# Substitutions in a minibinder against holo-[acyl-carrier-protein] synthase

The target is holo-[acyl-carrier-protein] synthase from Leptospira interrogans serogroup Icterohaemorrhagiae serovar copenhageni.

Target sequence: MKISVGNDIVENSRIRDLLEKHGDRFLKRVFSESEREYCSNRKDPIPHLSGRFCVKEAFIKAIEPGDHVILDMREIELFGKEFGKKELVLHGKSKELFLTKGYSGCSVSISHAENYSTAVVVLYKE

Starting binder sequence: VKIEEEDREAIHAWAARLQRGEFDREEYPEAAERADRAIARVRRLAEREGDEEALAYLDDYEEAEPDYPKIFLIGLLDADENQ

The predicted pose of the binder on its target:
Amino acid sequence: MKISVGNDIVENSRIRDLLEKHGDRFLKRVFSESEREYCSNRKDPIPHLSGRFCVKEAFIKAIEPGDHVILDMREIELFGKEFGKKELVLHGKSKELFLTKGYSGCSVSISHAENYSTAVVVLYKE
Amino acid sequence: VKIEEEDREAIHAWAARLQRGEFDREEYPEAAERADRAIARVRRLAEREGDEEALAYLDDYEEAEPDYPKIFLIGLLDADENQ
Repeated sequence: MKISVGNDIVENSRIRDLLEKHGDRFLKRVFSESEREYCSNRKDPIPHLSGRFCVKEAFIKAIEPGDHVILDMREIELFGKEFGKKELVLHGKSKELFLTKGYSGCSVSISHAENYSTAVVVLYKE
Repeated sequence: VKIEEEDREAIHAWAARLQRGEFDREEYPEAAERADRAIARVRRLAEREGDEEALAYLDDYEEAEPDYPKIFLIGLLDADENQ
């Protein structure tokens, strides 16, 4: 079995600043409609947005897109209910690249602290 | 705005590099400079045409902290492609 690992960490305040400064140009470029709906229903959306941002960044690091490849971050989606296991769901070009590179599965983990969010993505193939 | 192919290629290459986390201009000076020149040309065109959407993406790009400017360059490229 071969694996590829990506991780990311972000200050929650940087995500808050992006949202306050750029609004929908930030939100709608980065997060799917489903993700925006989920996060907006949280008491504090910022850690949840930050965690999902980290997932997208971690996936991009793990998949290692080619020099001229841009992935749509909205295609790299964290799915799951508030309590329970979260899963990575891929769409579009991001899913195509995952399959073309021969990956058979992926795992994701997110953690939140007061000021930081982090995620790890593991891609694997037999 | 309609972005000339050479400018679109320079912006695309820089956005892809930023997406991979390669944002240090001192490590990638040719790509950064080529993108800067292309962005300047696109801004002049957007100003001439009154393209407020393109100008908004360009302003957001210039105001973004490291690691985030790619979001707004990608938005600019998508707006051009959908026009």

All structures and changes in binding described here are computed predictions, and none has been checked by measurement.

1. The first variant carries H12W in helix 1 of the binder, where the histidine rests against target H68 and I70. The prediction is that it binds the target better. The tryptophan keeps both contacts and adds a hydrogen bond to the backbone of target H68, so the gain probably comes from a broader ring with a well-placed NH group. This variant becomes the template, the best design so far, on which further substitutions are made.

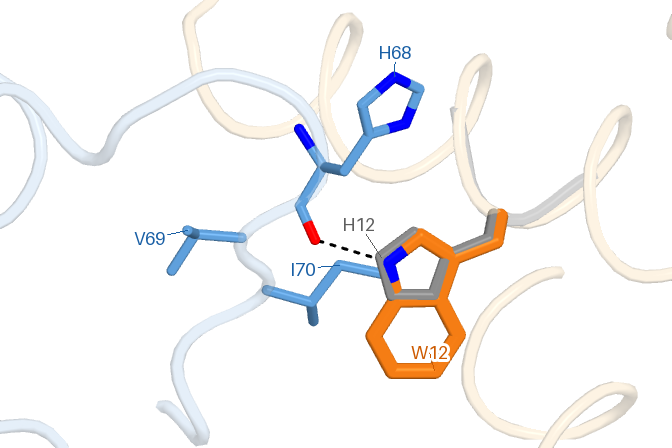
H12W beside target H68, V69 and I70, with the old side chain in gray, the new one in orange and target residues in blue. Dashes in these pictures mark polar contacts in a single prediction; a bond that most other predictions lack is treated as absent in the text.

2. I71M and G75I both alter helix 4. Binder I71 nestles among target F26, R29 and V30, while G75 only grazes target R29. Under these substitutions, the interface is predicted to become much weaker. The binder shifts, with M71 meeting target L18, F26 and F53 and I75 just reaching target R25. Either the methionine's shape or the bulk replacing glycine could displace the helix, but their effects cannot be separated. The template is unchanged.

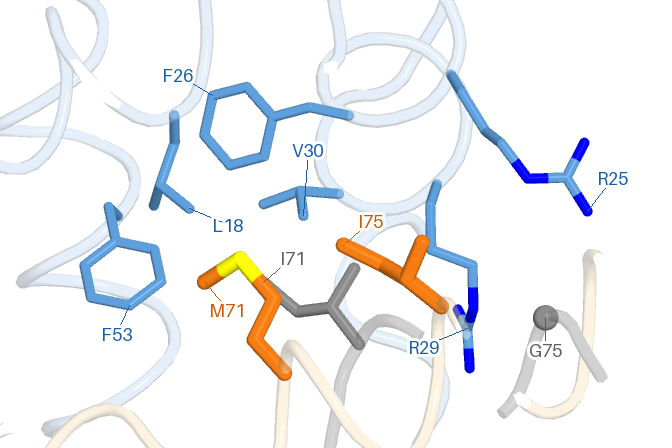
I71M and G75I with target L18, R25, F26, R29, V30 and F53.

3. Q19S shortens a helix 1 glutamine that touches target I60 and L71 and hydrogen-bonds to the L71 backbone. Applied to the template, it is predicted to yield a far looser binder. No reliable binding arrangement emerges. Serine is probably too short to reach the backbone that the glutamine amide engages, and Q19 stays.

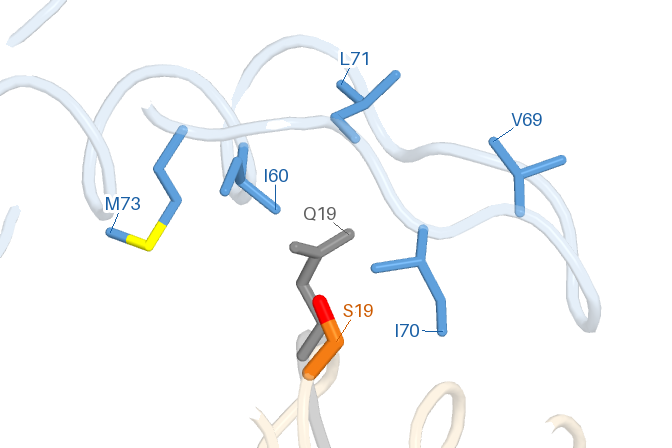
Q19S with target I60, V69, I70, L71 and M73.

4. F72M replaces a helix 4 ring that lies against target H22 and R25. After this substitution, the binder is expected to hold the target much more loosely than the template does. The methionine keeps H22 but loses R25, and binder Q19 no longer presses against target L71. A flexible chain likely cannot supply the flat face that suits histidine and arginine neighbors. F72 is retained.

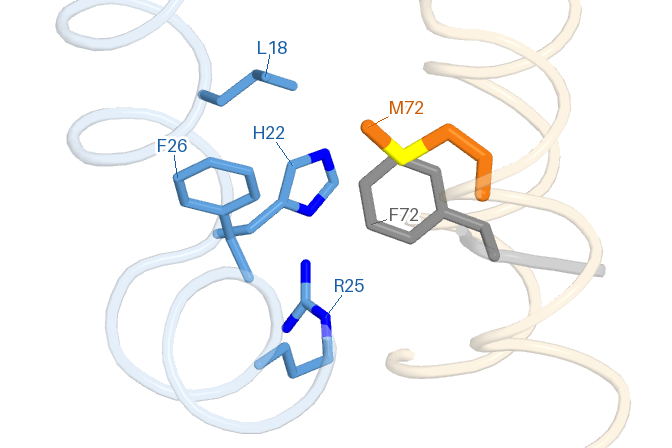
F72M with target L18, H22, R25 and F26.

5. E63Y changes a helix 3 glutamate that has no lasting contact with the target. This variant is predicted to bind much worse. The tyrosine only brushes target K21 and H22, while binder F72 loses touch with target R25. Removing a negative charge near basic target residues may contribute, though the contacts do not explain so large a loss. The variant is set aside.

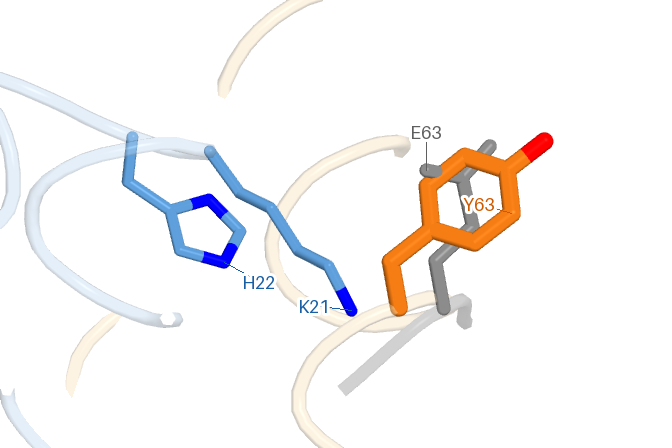
E63Y with target K21 and H22.

6. W12Y exchanges the tryptophan that touches target H68 and I70 and bonds to the H68 backbone. Under W12Y, the modelled interface becomes weaker. The tyrosine touches both residues and hydrogen-bonds to their backbones, but packing is lost between binder A16 and target H68, and between binder Q19 and target L71. The added bond may come at the expense of the fit along helix 1. W12 remains.

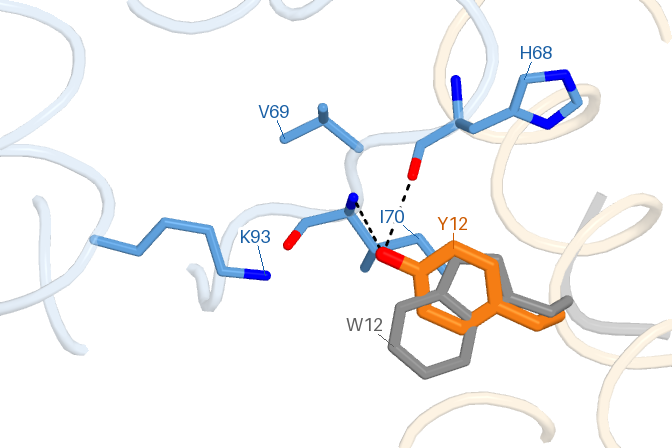
W12Y with target H68, V69, I70 and K93.

7. E65P alters the loop before helix 4, where the glutamate makes only glancing contact with target R14 in this template. The substitution yields a much looser binder in the prediction. The proline skims target L18, while binder Q19 and F72 lose their packing against target L71 and R25, respectively. Proline restricts the backbone and may, in this setting, disturb how the helices sit. It is not adopted.

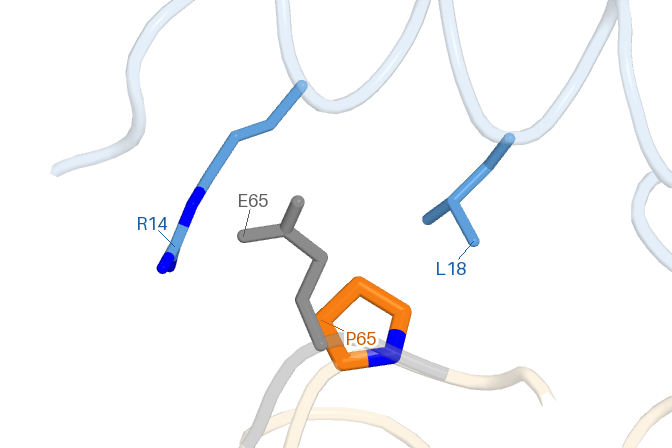
E65P with target R14 and L18.

8. E63F and F72N together replace a glutamate without a steady partner and the ring that meets target H22 and R25. After both, the binder is predicted to hold on far more loosely than the template. It cannot be placed on the target with confidence. Other substitutions at each position are already unfavorable alone, so either could be responsible, and neither is kept.

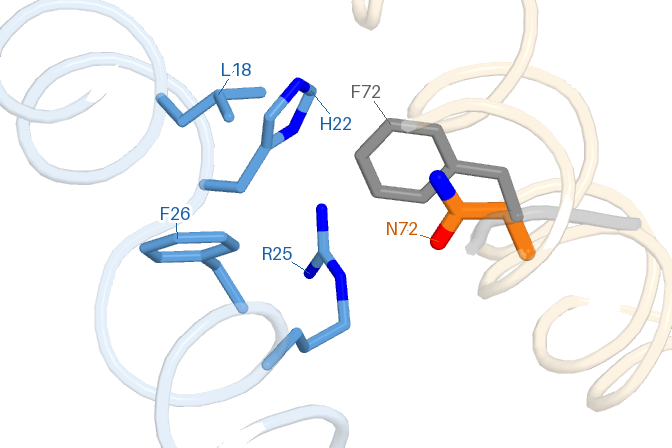
F72N with target L18, H22, R25 and F26.

9. Q19S is next paired with E65S. Binder Q19 engages target I60 and L71, and E65 lightly touches target R14. The predicted result is much worse binding. S65 forms a hydrogen bond to R14, but S19 merely grazes target I70, and binder I71 loses target R29. The new bond apparently cannot make up for the missing glutamine, and the template stands.

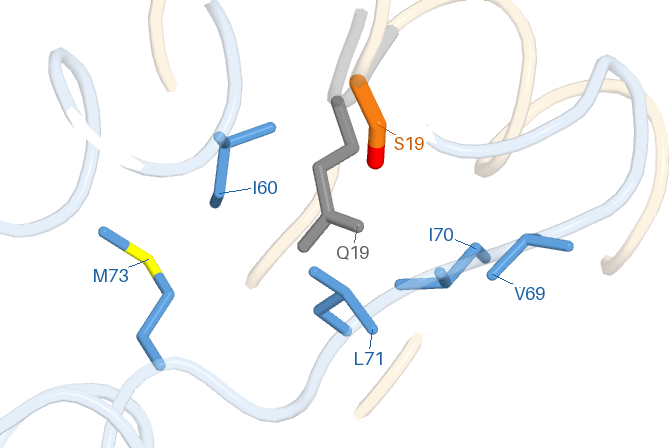
Q19S with target I60, V69, I70, L71 and M73.

10. F72Q puts a polar amide in place of the ring against target H22 and R25. Under F72Q, the interface is expected to become much weaker. The glutamine scarcely reaches H22, and binder A56 and Y57 also lose contact with R25. This suggests that the phenylalanine helps hold that target arginine against helix 3 of the binder. The substitution is discarded.

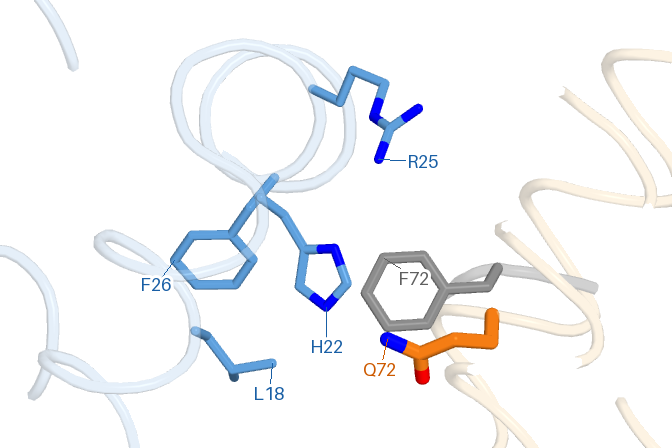
F72Q with target L18, H22, R25 and F26.

11. A15R and F72L change a helix 1 alanine at the edge of target I70 and, again, the ring beside target H22 and R25. Applied together, they are predicted to yield a far looser binder. It docks differently, with R15 forming a salt bridge to target E57 and L72 just brushing target L18. Either the new charge pair or the missing ring may drive the rearrangement. Neither substitution is carried forward.

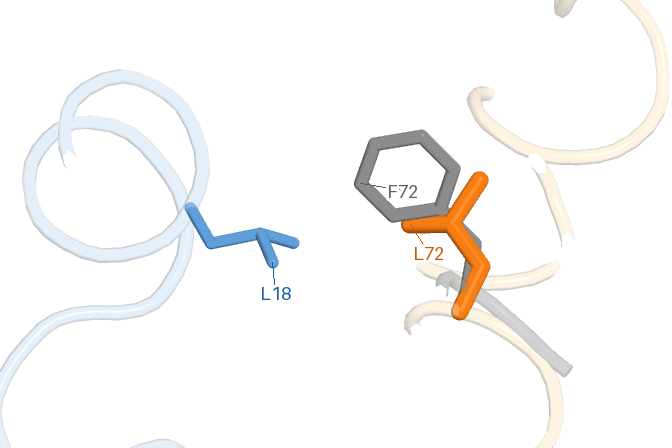
F72L with target L18, the old binder superimposed on the new pose.

12. R20M and Y68L replace a helix 1 arginine that forms a salt bridge with target D67 and a helix 4 tyrosine set against target R14, L18 and F53. Afterward, the binder's computed hold is much looser than the template's. M20 touches target P65 and cannot form the bridge, while L68 meets target L18, F26 and F53 but leaves R14. The lost charge, the lost ring or both may be responsible. The template is retained.

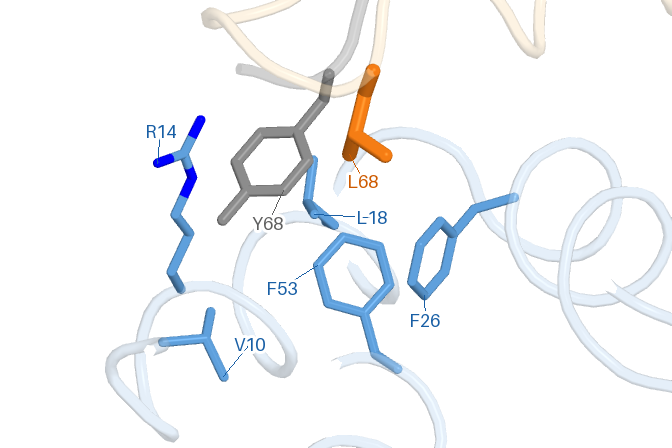
Y68L with target V10, R14, L18, F26 and F53.

13. Y68F removes only the hydroxyl from the ring touching target R14, L18 and F53. The prediction for this variant is better binding. F68 keeps those neighbors and adds target I15. Binder F72 also reaches L18, and the backbone of binder P66 hydrogen-bonds to R14. This largely nonpolar patch probably prefers a ring with no hydroxyl to bury. Y68F joins the template.

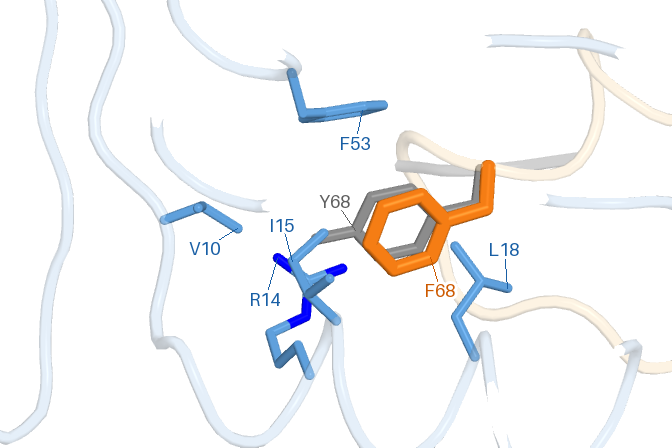
Y68F with target V10, R14, I15, L18 and F53.

14. A16V enlarges a helix 1 alanine lying against target H68 and I70. Under A16V, the predicted interface becomes much weaker. The valine touches target D67 and I70, but binder W12 loses its bond to the H68 backbone and binder Q19 its packing against target L71. The branched side chain seems to crowd the target loop and unsettle its own neighbors. A16 stays.

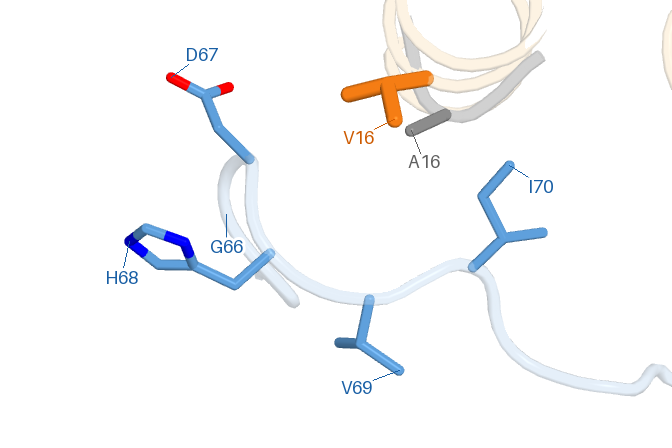
A16V with target G66, D67, H68, V69 and I70.

15. A56G and D60S both lie in helix 3. Binder A56 touches target R25, while D60 lies against target H22 and R25, with a hydrogen bond to the former and a salt bridge to the latter. Applied to the template, the pair is predicted to yield a tighter binder. S60 hydrogen-bonds to both residues and G56 hardly touches R25, while binder E63 loses a salt bridge to target K21. Smaller side chains may seat the helix more comfortably, though neither substitution can be credited alone. Both enter the template.

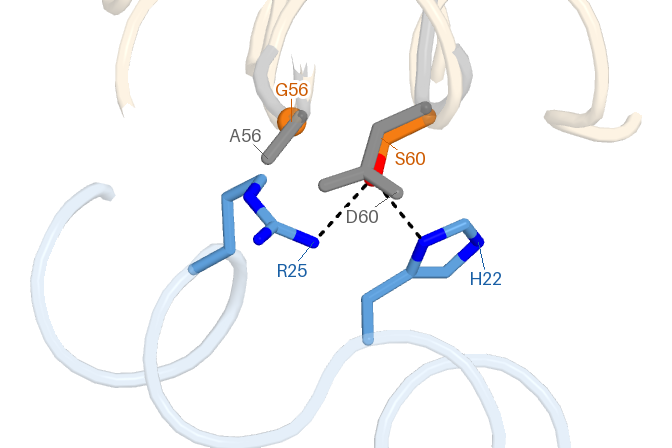
D60S and A56G with target H22 and R25.

16. E49D in helix 2 and P69Q in helix 4 change residues that make no persistent contact with the target. After these substitutions, the binder is expected to hold on more tightly than the template. Neither new residue gains a steady partner, and the backbone bond from binder P66 to target R14 disappears, so the contacts do not explain the gain. Both are carried forward.

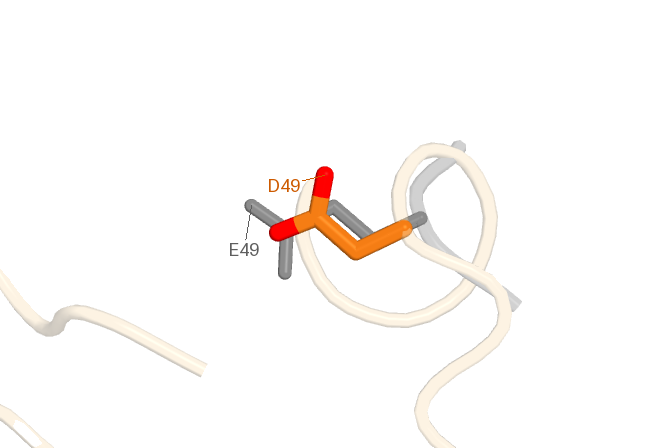
E49D, with no target residue near enough to be drawn.

17. W12Y is tried on the present template, where the tryptophan touches target I70 and bonds to the backbone of target H68. This time the variant is predicted to bind about the same. The tyrosine again contacts both residues and bonds to their backbones, and binder Q19 gains contact with I70. The packing losses of variant 6 do not recur, which may explain the milder outcome. The template keeps W12.

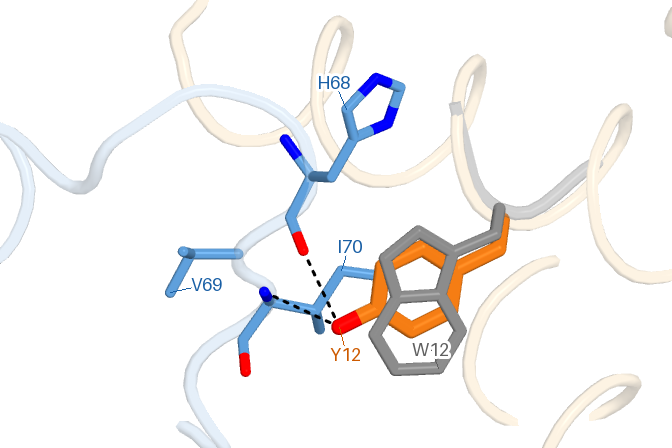
W12Y with target H68, V69 and I70.

18. E65P is also repeated, with the loop glutamate now forming a salt bridge to target R14. Under E65P, the modelled interface becomes neither stronger nor weaker. The proline only grazes R14, but unlike in variant 7, contacts elsewhere survive. The bridge thus appears dispensable here, and the cost of proline seems to depend on the surrounding sequence. E65 is retained.

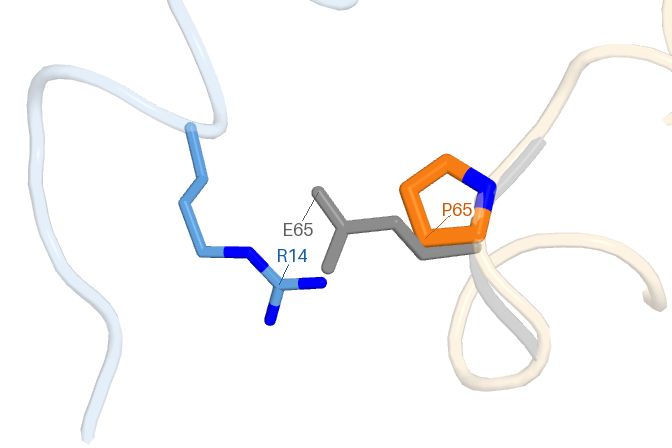
E65P with target R14.

The best design overall is variant 16, which carries H12W, E49D, A56G, D60S, Y68F and P69Q. Its interface is modelled with confidence, and it is predicted to bind far better than the starting design.

Final binder sequence: VKIEEEDREAIWAWAARLQRGEFDREEYPEAAERADRAIARVRRLAERDGDEEALGYLDSYEEAEPDFQKIFLIGLLDADENQ

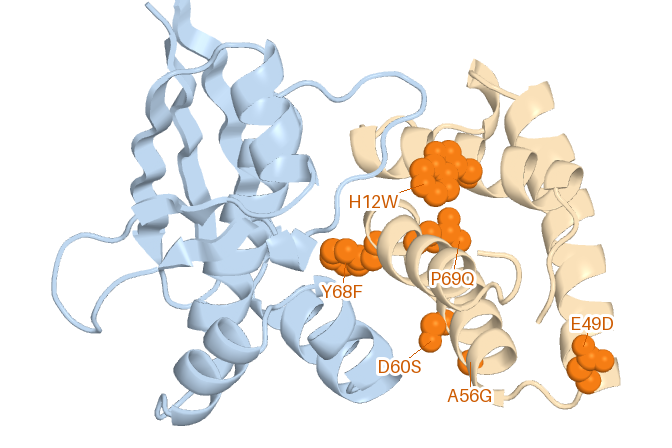
The final complex, with the target in pale blue, the binder in pale orange and side chains that differ from the start as orange spheres.

On helix 1 of the binder, the predictions favor a close fit to the target loop from G66 to L71. Binder position 12 suits a large aromatic residue that can hydrogen-bond to backbone, with tyrosine matching tryptophan only in the later template. Position 16 favors a small alanine, and position 19 a glutamine long enough to reach the backbone of target L71. Binder R20 bonds to the backbone of target G66 and D67, although its contribution is not isolated.

On helix 4, the predictions favor phenylalanine at 68, against target R14, L18 and F53, and at 72, against target L18, H22, R25 and F26. Binder I71 sits between them, touching target F26, R29 and V30. Around this core, binder E65 and D67 pair with target R14, binder K70 with target E57, and binder D78 with target R29. On helix 3, Y57 lies against target R25 and R29, and S60, favored together with G56, bonds to target H22 and R25.

The predictions argue against added bulk at binder position 16, a shorter side chain at 19, an aromatic residue at 63 and loss of the ring at 72. They also disfavor the paired substitutions that move the binder on the target, even where new contacts form.